Designing a minibinder for a Sebaldella monooxygenase

The target is the antibiotic biosynthesis monooxygenase from Sebaldella.

Target sequence: MVVVTAKMFFNQGKLKEAENILKELIEKTNQEDGCIEYKSYLSNSSSDEIVIIEKWESQAHLDAHMKTKHFTELLPKIGEMCSKKTEISVYSPLI

Starting binder sequence: SEEERRRERERRRRGLEFILQPYENRLDYVRGHESGPEAEAAIAAYEAAIAEVRRELRELDAQ

Structure prediction before any mutation:
Amino acid sequence: MVVVTAKMFFNQGKLKEAENILKELIEKTNQEDGCIEYKSYLSNSSSDEIVIIEKWESQAHLDAHMKTKHFTELLPKIGEMCSKKTEISVYSPLI
Amino acid sequence: SEEERRRERERRRRGLEFILQPYENRLDYVRGHESGPEAEAAIAAYEAAIAEVRRELRELDAQ
Repeated sequence: MVVVTAKMFFNQGKLKEAENILKELIEKTNQEDGCIEYKSYLSNSSSDEIVIIEKWESQAHLDAHMKTKHFTELLPKIGEMCSKKTEISVYSPLI
Repeated sequence: SEEERRRERERRRRGLEFILQPYENRLDYVRGHESGPEAEAAIAAYEAAIAEVRRELRELDAQ
């Protein structure tokens, strides 16, 4: 199992505009083979920051995810509304 | 206006650059931690994906 956290930082007021794009990304991603969990969370310390927490059955499933049409088409649209690069961390289960 | 076109190109640039982050993160990991034919295939695949995004960035800059 591979776990990913992706923090995204939106320009002030832009997260509301991104919600429909994020919803489509999440819905399509949850239909992929090997997607155990793909869910977004709002930061309690900033109204312009979210984290997407992802769980994949394998690295190969995560690699396939990054080749999908919904990934390659929707991420650039989200990026147009962000103030800086995504902070990505990758984890394996500890226990 | 020229200023409006410049702002639109900058937005498009940020959008294209945004997808490079996950690709570069994965490529750096494979290069540092994996070996063998599967790692080599992954490296080639991510290099090609990055090259395609960078080609689109160059085309954007040429407008």

Every structure and binding effect here is a computed prediction, and nothing has been measured.

What happens when the binder takes the swaps R26W and Y46F?

Prediction: The design underperforms the starting sequence in silico. Both new rings still touch target D63 and M66, but R26's salt bridge and Y46's hydrogen bond to D63 are gone. Leaving that carboxylate without its partners is a likely cost.

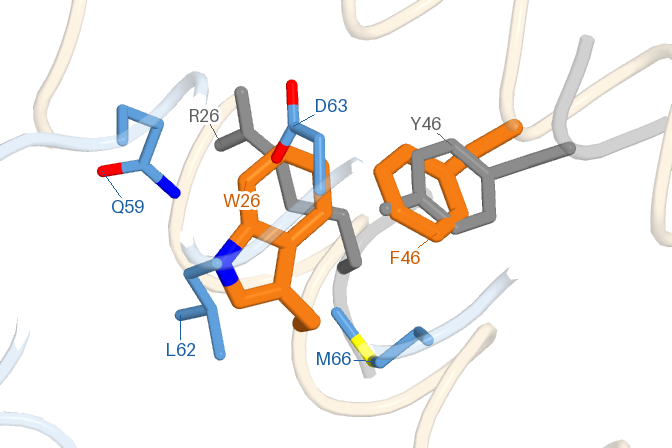
R26W and Y46F, with old side chains gray, new ones orange, and target Q59, L62, D63 and M66 blue. Throughout, dashed lines are the polar contacts of just the one model drawn; the description keeps to bonds found in a majority of the models.

How do R14Q and G15S affect the parent sequence, meaning the best binder so far?

Prediction: The pair is predicted to be very harmful. The original first-helix residues only graze the target around G79 and E80, and the variant cannot be placed reliably. Serine may crowd a spot where glycine fits, but neither swap is tested alone.

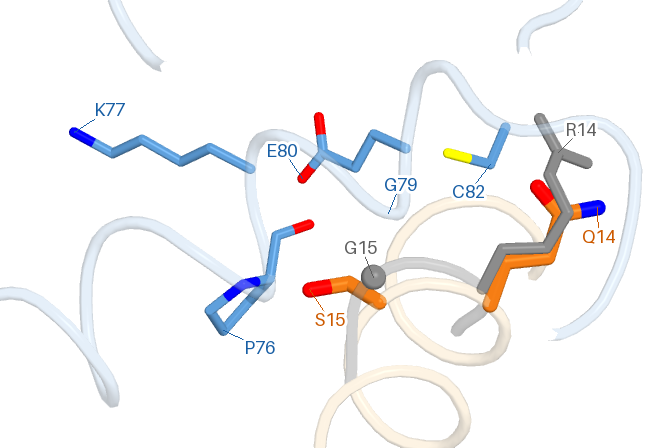
R14Q and G15S near target P76, G79, E80 and C82.

What about L16A with Y46N?

Prediction: Modelled binding is far weaker, with no dependable bound arrangement. Binder L16 only brushes target P76, whereas Y46 reaches from the second helix to target D63 and M66. Asparagine is probably too short to do the same, though L16A may also contribute.

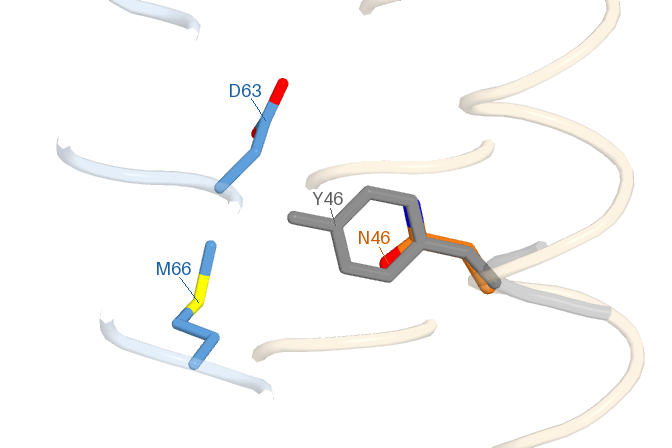
Y46N laid onto the parent's pose, beside target D63 and M66.

Does R11A change anything?

Prediction: It is predicted to be harmless but brings no gain, so R11 stays. Arginine skims target E80, and alanine rests against it, suggesting that a positive charge here matters little.

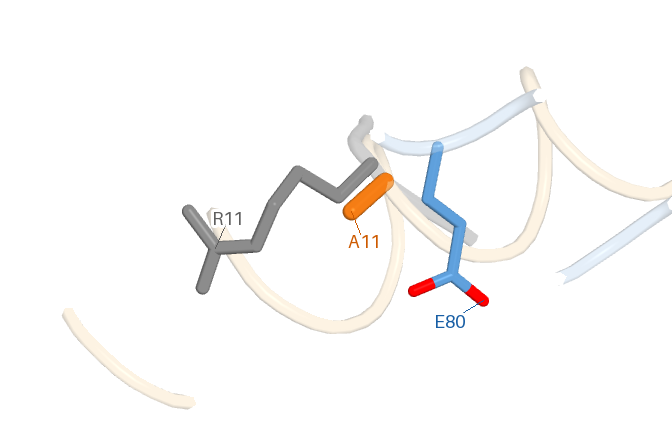
R11A beside target E80.

How does a design with P22M and Y46H fare?

Prediction: It greatly underperforms in silico, and its placement is uncertain. Binder P22 nestles against target F71 and I88, where a longer methionine may not fit. Histidine may also fail to reproduce tyrosine's hydrogen bond to target D63.

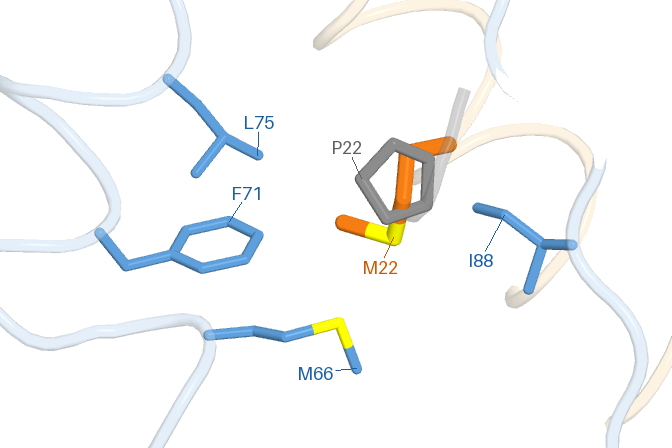
P22M laid onto the parent's pose, among target M66, F71, L75 and I88.

What follows from F18L and Y23F?

Prediction: Computed binding is much weaker. Binder F18 lies among target M8, L75, I78, G79, C82 and T86, of which the smaller leucine reaches only L75 and T86. Binder F23 loses tyrosine's hydrogen bond to the target M66 backbone and its contact with F71. Staying hydrophobic is apparently not enough for this pair.

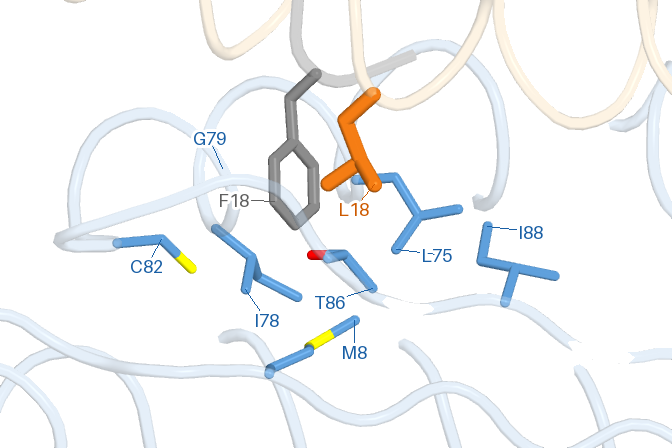
F18L among target M8, L75, I78, G79, C82 and T86.

What do I19N and R26L do together?

Prediction: They are predicted to be very harmful, leaving no trustworthy pose. Binder I19 covers target F71, T72 and P76, a largely nonpolar patch that probably suits asparagine poorly. Leucine also cannot form R26's salt bridge to target D63.

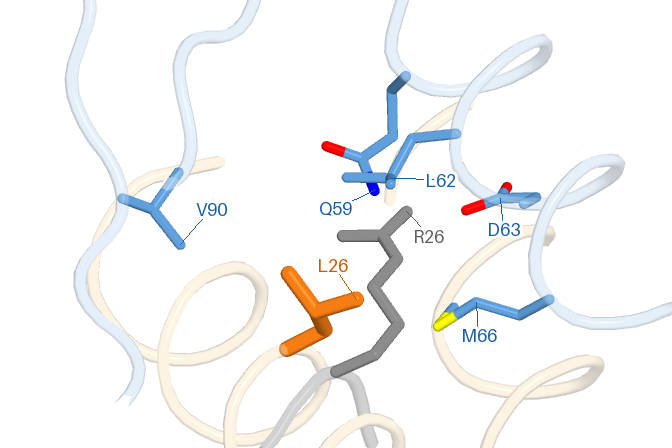
R26L near target Q59, L62, D63 and M66.

What is the effect of A49L?

Prediction: The design outperforms in silico and becomes the parent sequence. Alanine at this second-helix position has no steady target contact, while leucine reaches target K67, plausibly lying along the hydrocarbon part of the lysine.

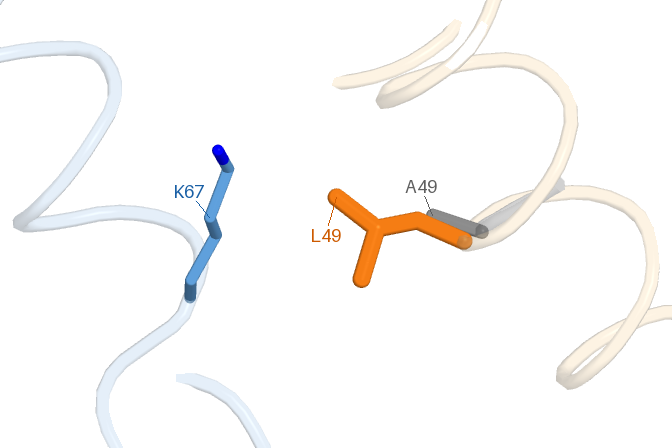
A49L beside target K67.

How does this parent respond to R26M?

Prediction: Modelled binding is weaker, so R26 stays. Methionine keeps the contact with target M66 but loses Q59 and the salt bridge to D63. Binder Y29 gains a contact with target V90, which seems insufficient to compensate here.

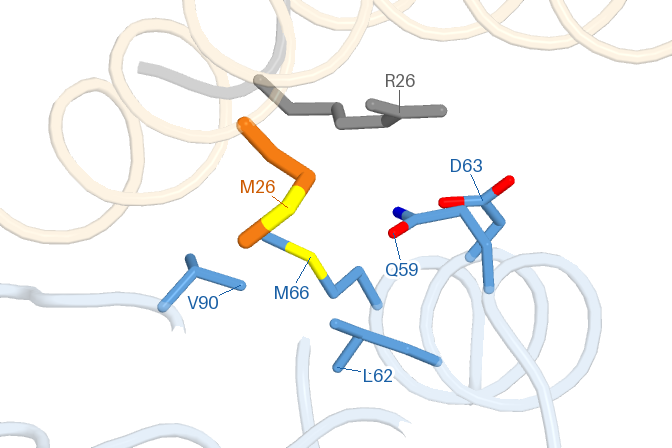
R26M with target Q59, L62, D63, M66 and V90.

What comes of combining R14L and L49Q?

Prediction: The design underperforms by a wide margin in silico. Glutamine loses the contact with target K67, while L14 settles against target P76, G79 and E80. The binder shifts: R11 gains a salt bridge to target E80, but F18 pulls away from target I78, G79 and C82. The new contacts appear a poor trade for the old.

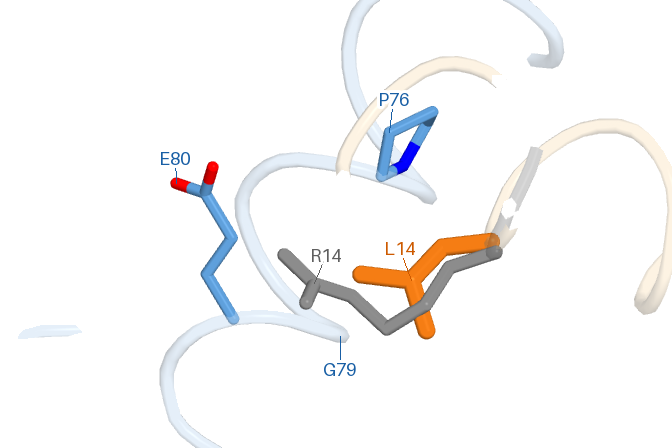
R14L near target P76, G79 and E80, with the old binder laid onto the new pose.

How do G15N and F18V fare?

Prediction: Computed binding is far weaker, and no reliable complex emerges. Valine probably cannot fill the space F18 occupies, and asparagine adds bulk where G15 passes close to target P76, G79 and E80. Either could be responsible.

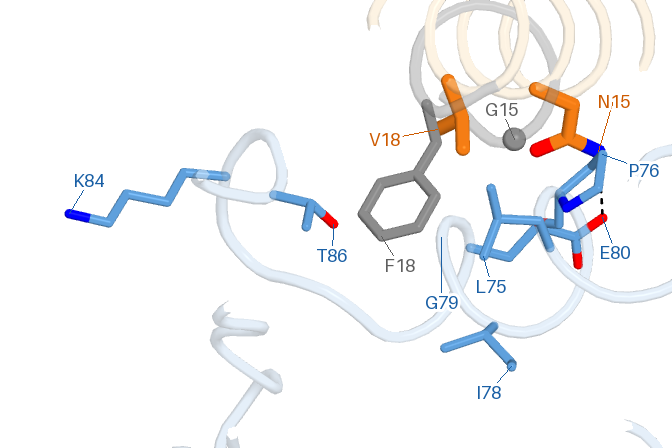
G15N and F18V near target L75, P76, G79, E80 and T86.

What happens with Q21H and N25F?

Prediction: The pair is predicted to be helpful, and both swaps join the parent sequence. H21 keeps glutamine's contact with target K85 and hydrogen bond to the T86 backbone, and now also leans on T86 and I88. Where N25 only grazes target I88, F25 covers I88 and V90. Burying these nonpolar strand residues may explain the gain, though neither swap is isolated.

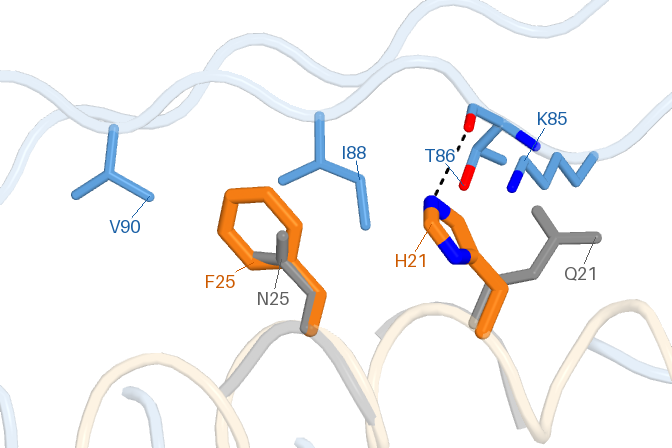
Q21H and N25F beside target K85, T86, I88 and V90.

What if the binder takes R14Y and A45Y?

Prediction: It underperforms severely in silico, with no well-defined placement. Binder R14 only skims target G79, E80 and C82, and A45 only brushes target K67. Large rings may not fit these margins, but the contacts do not settle the cause.

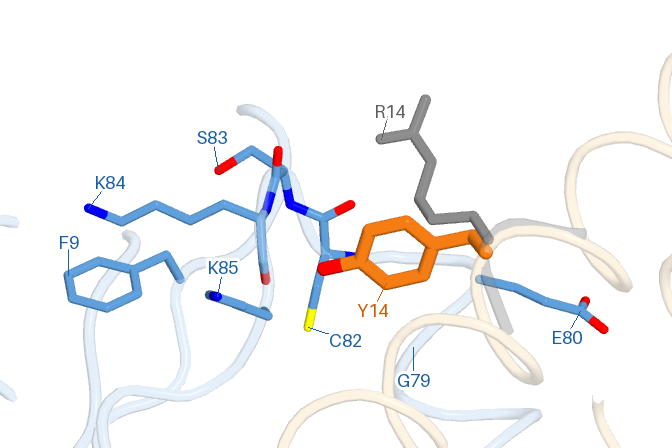
R14Y laid onto the parent's pose, near target G79, E80 and C82.

What results from F18D with Y46E?

Prediction: Modelled binding is much weaker, and the pose is unresolved. In the parent's arrangement, aspartate would bring charge into F18's nonpolar pocket, and glutamate would face the like-charged target D63. Both are plausible penalties.

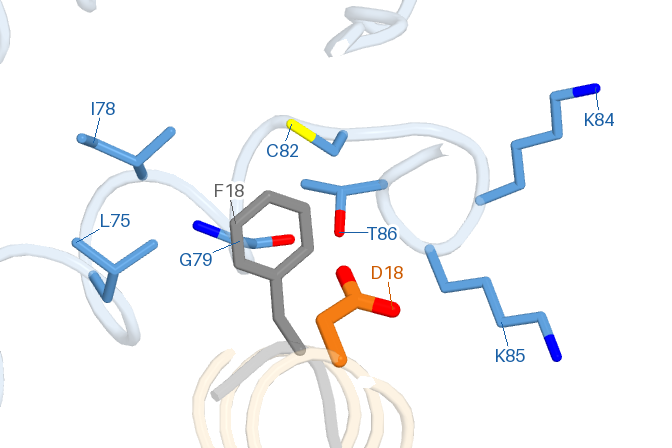
F18D laid onto the parent's pose, among target L75, I78, C82 and T86.

What does R11A do in the current parent sequence?

Prediction: Computed binding is about the same, and R11 again stays. Either side chain touches target E80, and a new hydrogen bond from binder R14 to the E80 backbone brings no clear benefit.

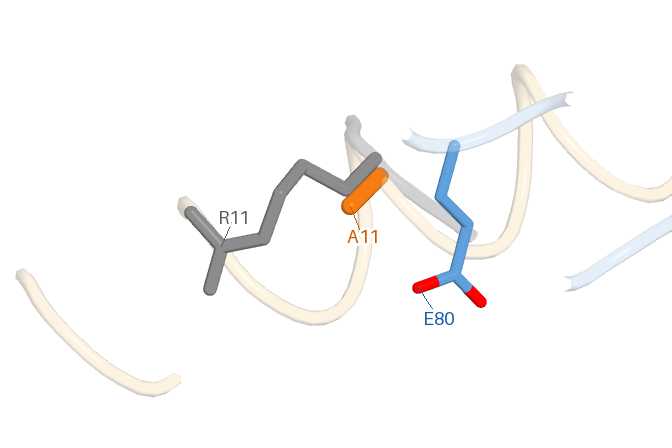
R11A next to target E80.

How does F18N fare alone?

Prediction: The swap is predicted to be harmful. Asparagine hydrogen-bonds to target T86 and the L75 backbone, but gives up contacts with M8, I78, C82 and K85. Polar bonds apparently do not repay the loss of a buried ring.

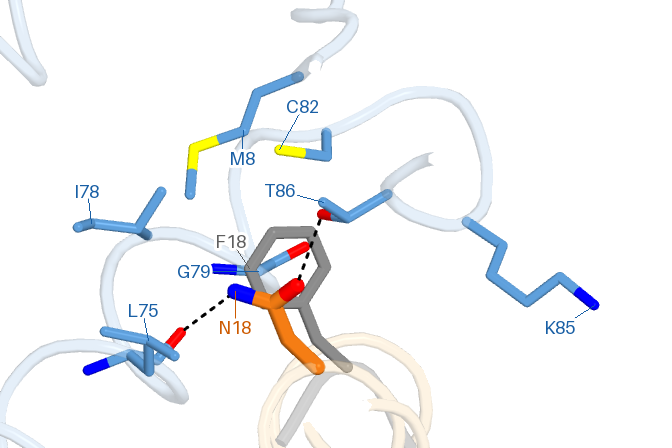
F18N among target M8, L75, I78, C82 and T86.

What about I19L together with R26M?

Prediction: Modelled binding is stronger, and both swaps are kept. L19 retains target F71, T72 and P76 but loses L75. M26 trades target Q59 and the D63 salt bridge for L62 while keeping M66, and binder Y29 reaches target V90. These contacts do not readily explain the gain. R26M alone underperforms in an earlier parent, so the difference could lie in I19L, the added H21 and F25, or their combination.

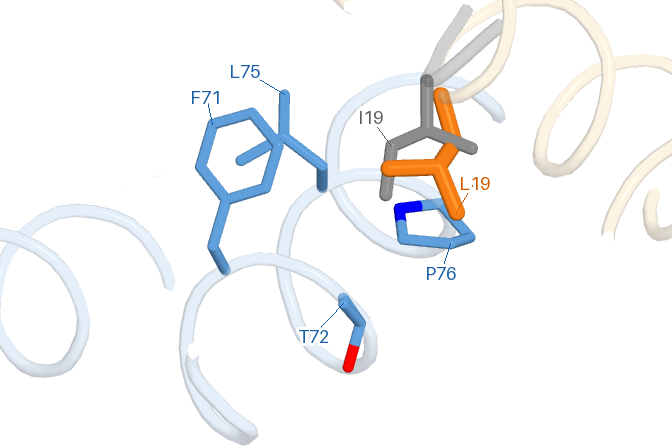
I19L beside target F71, T72, L75 and P76.

That design is the best overall. Carrying I19L, Q21H, N25F, R26M and A49L, it far outperforms the start in silico, with a confidently predicted interface.

Final binder sequence: SEEERRRERERRRRGLEFLLHPYEFMLDYVRGHESGPEAEAAIAAYEALIAEVRRELRELDAQ

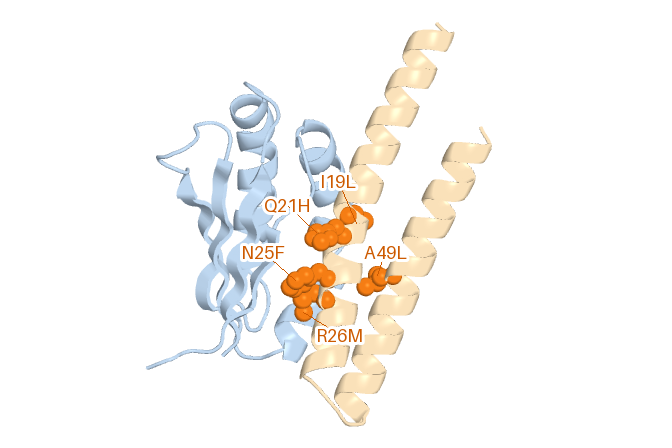
The final complex, with the target pale blue, the binder pale orange and changed side chains as orange spheres.

The predictions favor a mostly nonpolar face on the binder's first helix. It offers an aromatic F18 to the pocket around target M8, L75 and I78, an aliphatic residue at 19 to target F71 and P76, and a compact P22 to target F71 and I88. The H21 and F25 pair extends it across target I88 and V90. On the second helix, leucine is favored over alanine at 49, although its contact with target K67 does not persist in the final model.

The favored designs also keep hydrogen bonds from binder H21 and Y23 to the target backbone at T86 and M66, respectively, and from binder Y46 to target D63. Position 26 takes arginine or methionine depending on the surrounding sequence, and position 11 tolerates alanine. The predictions argue against a smaller or polar residue at 18 and, on the evidence of paired swaps only, against replacing R14, G15 or Y46.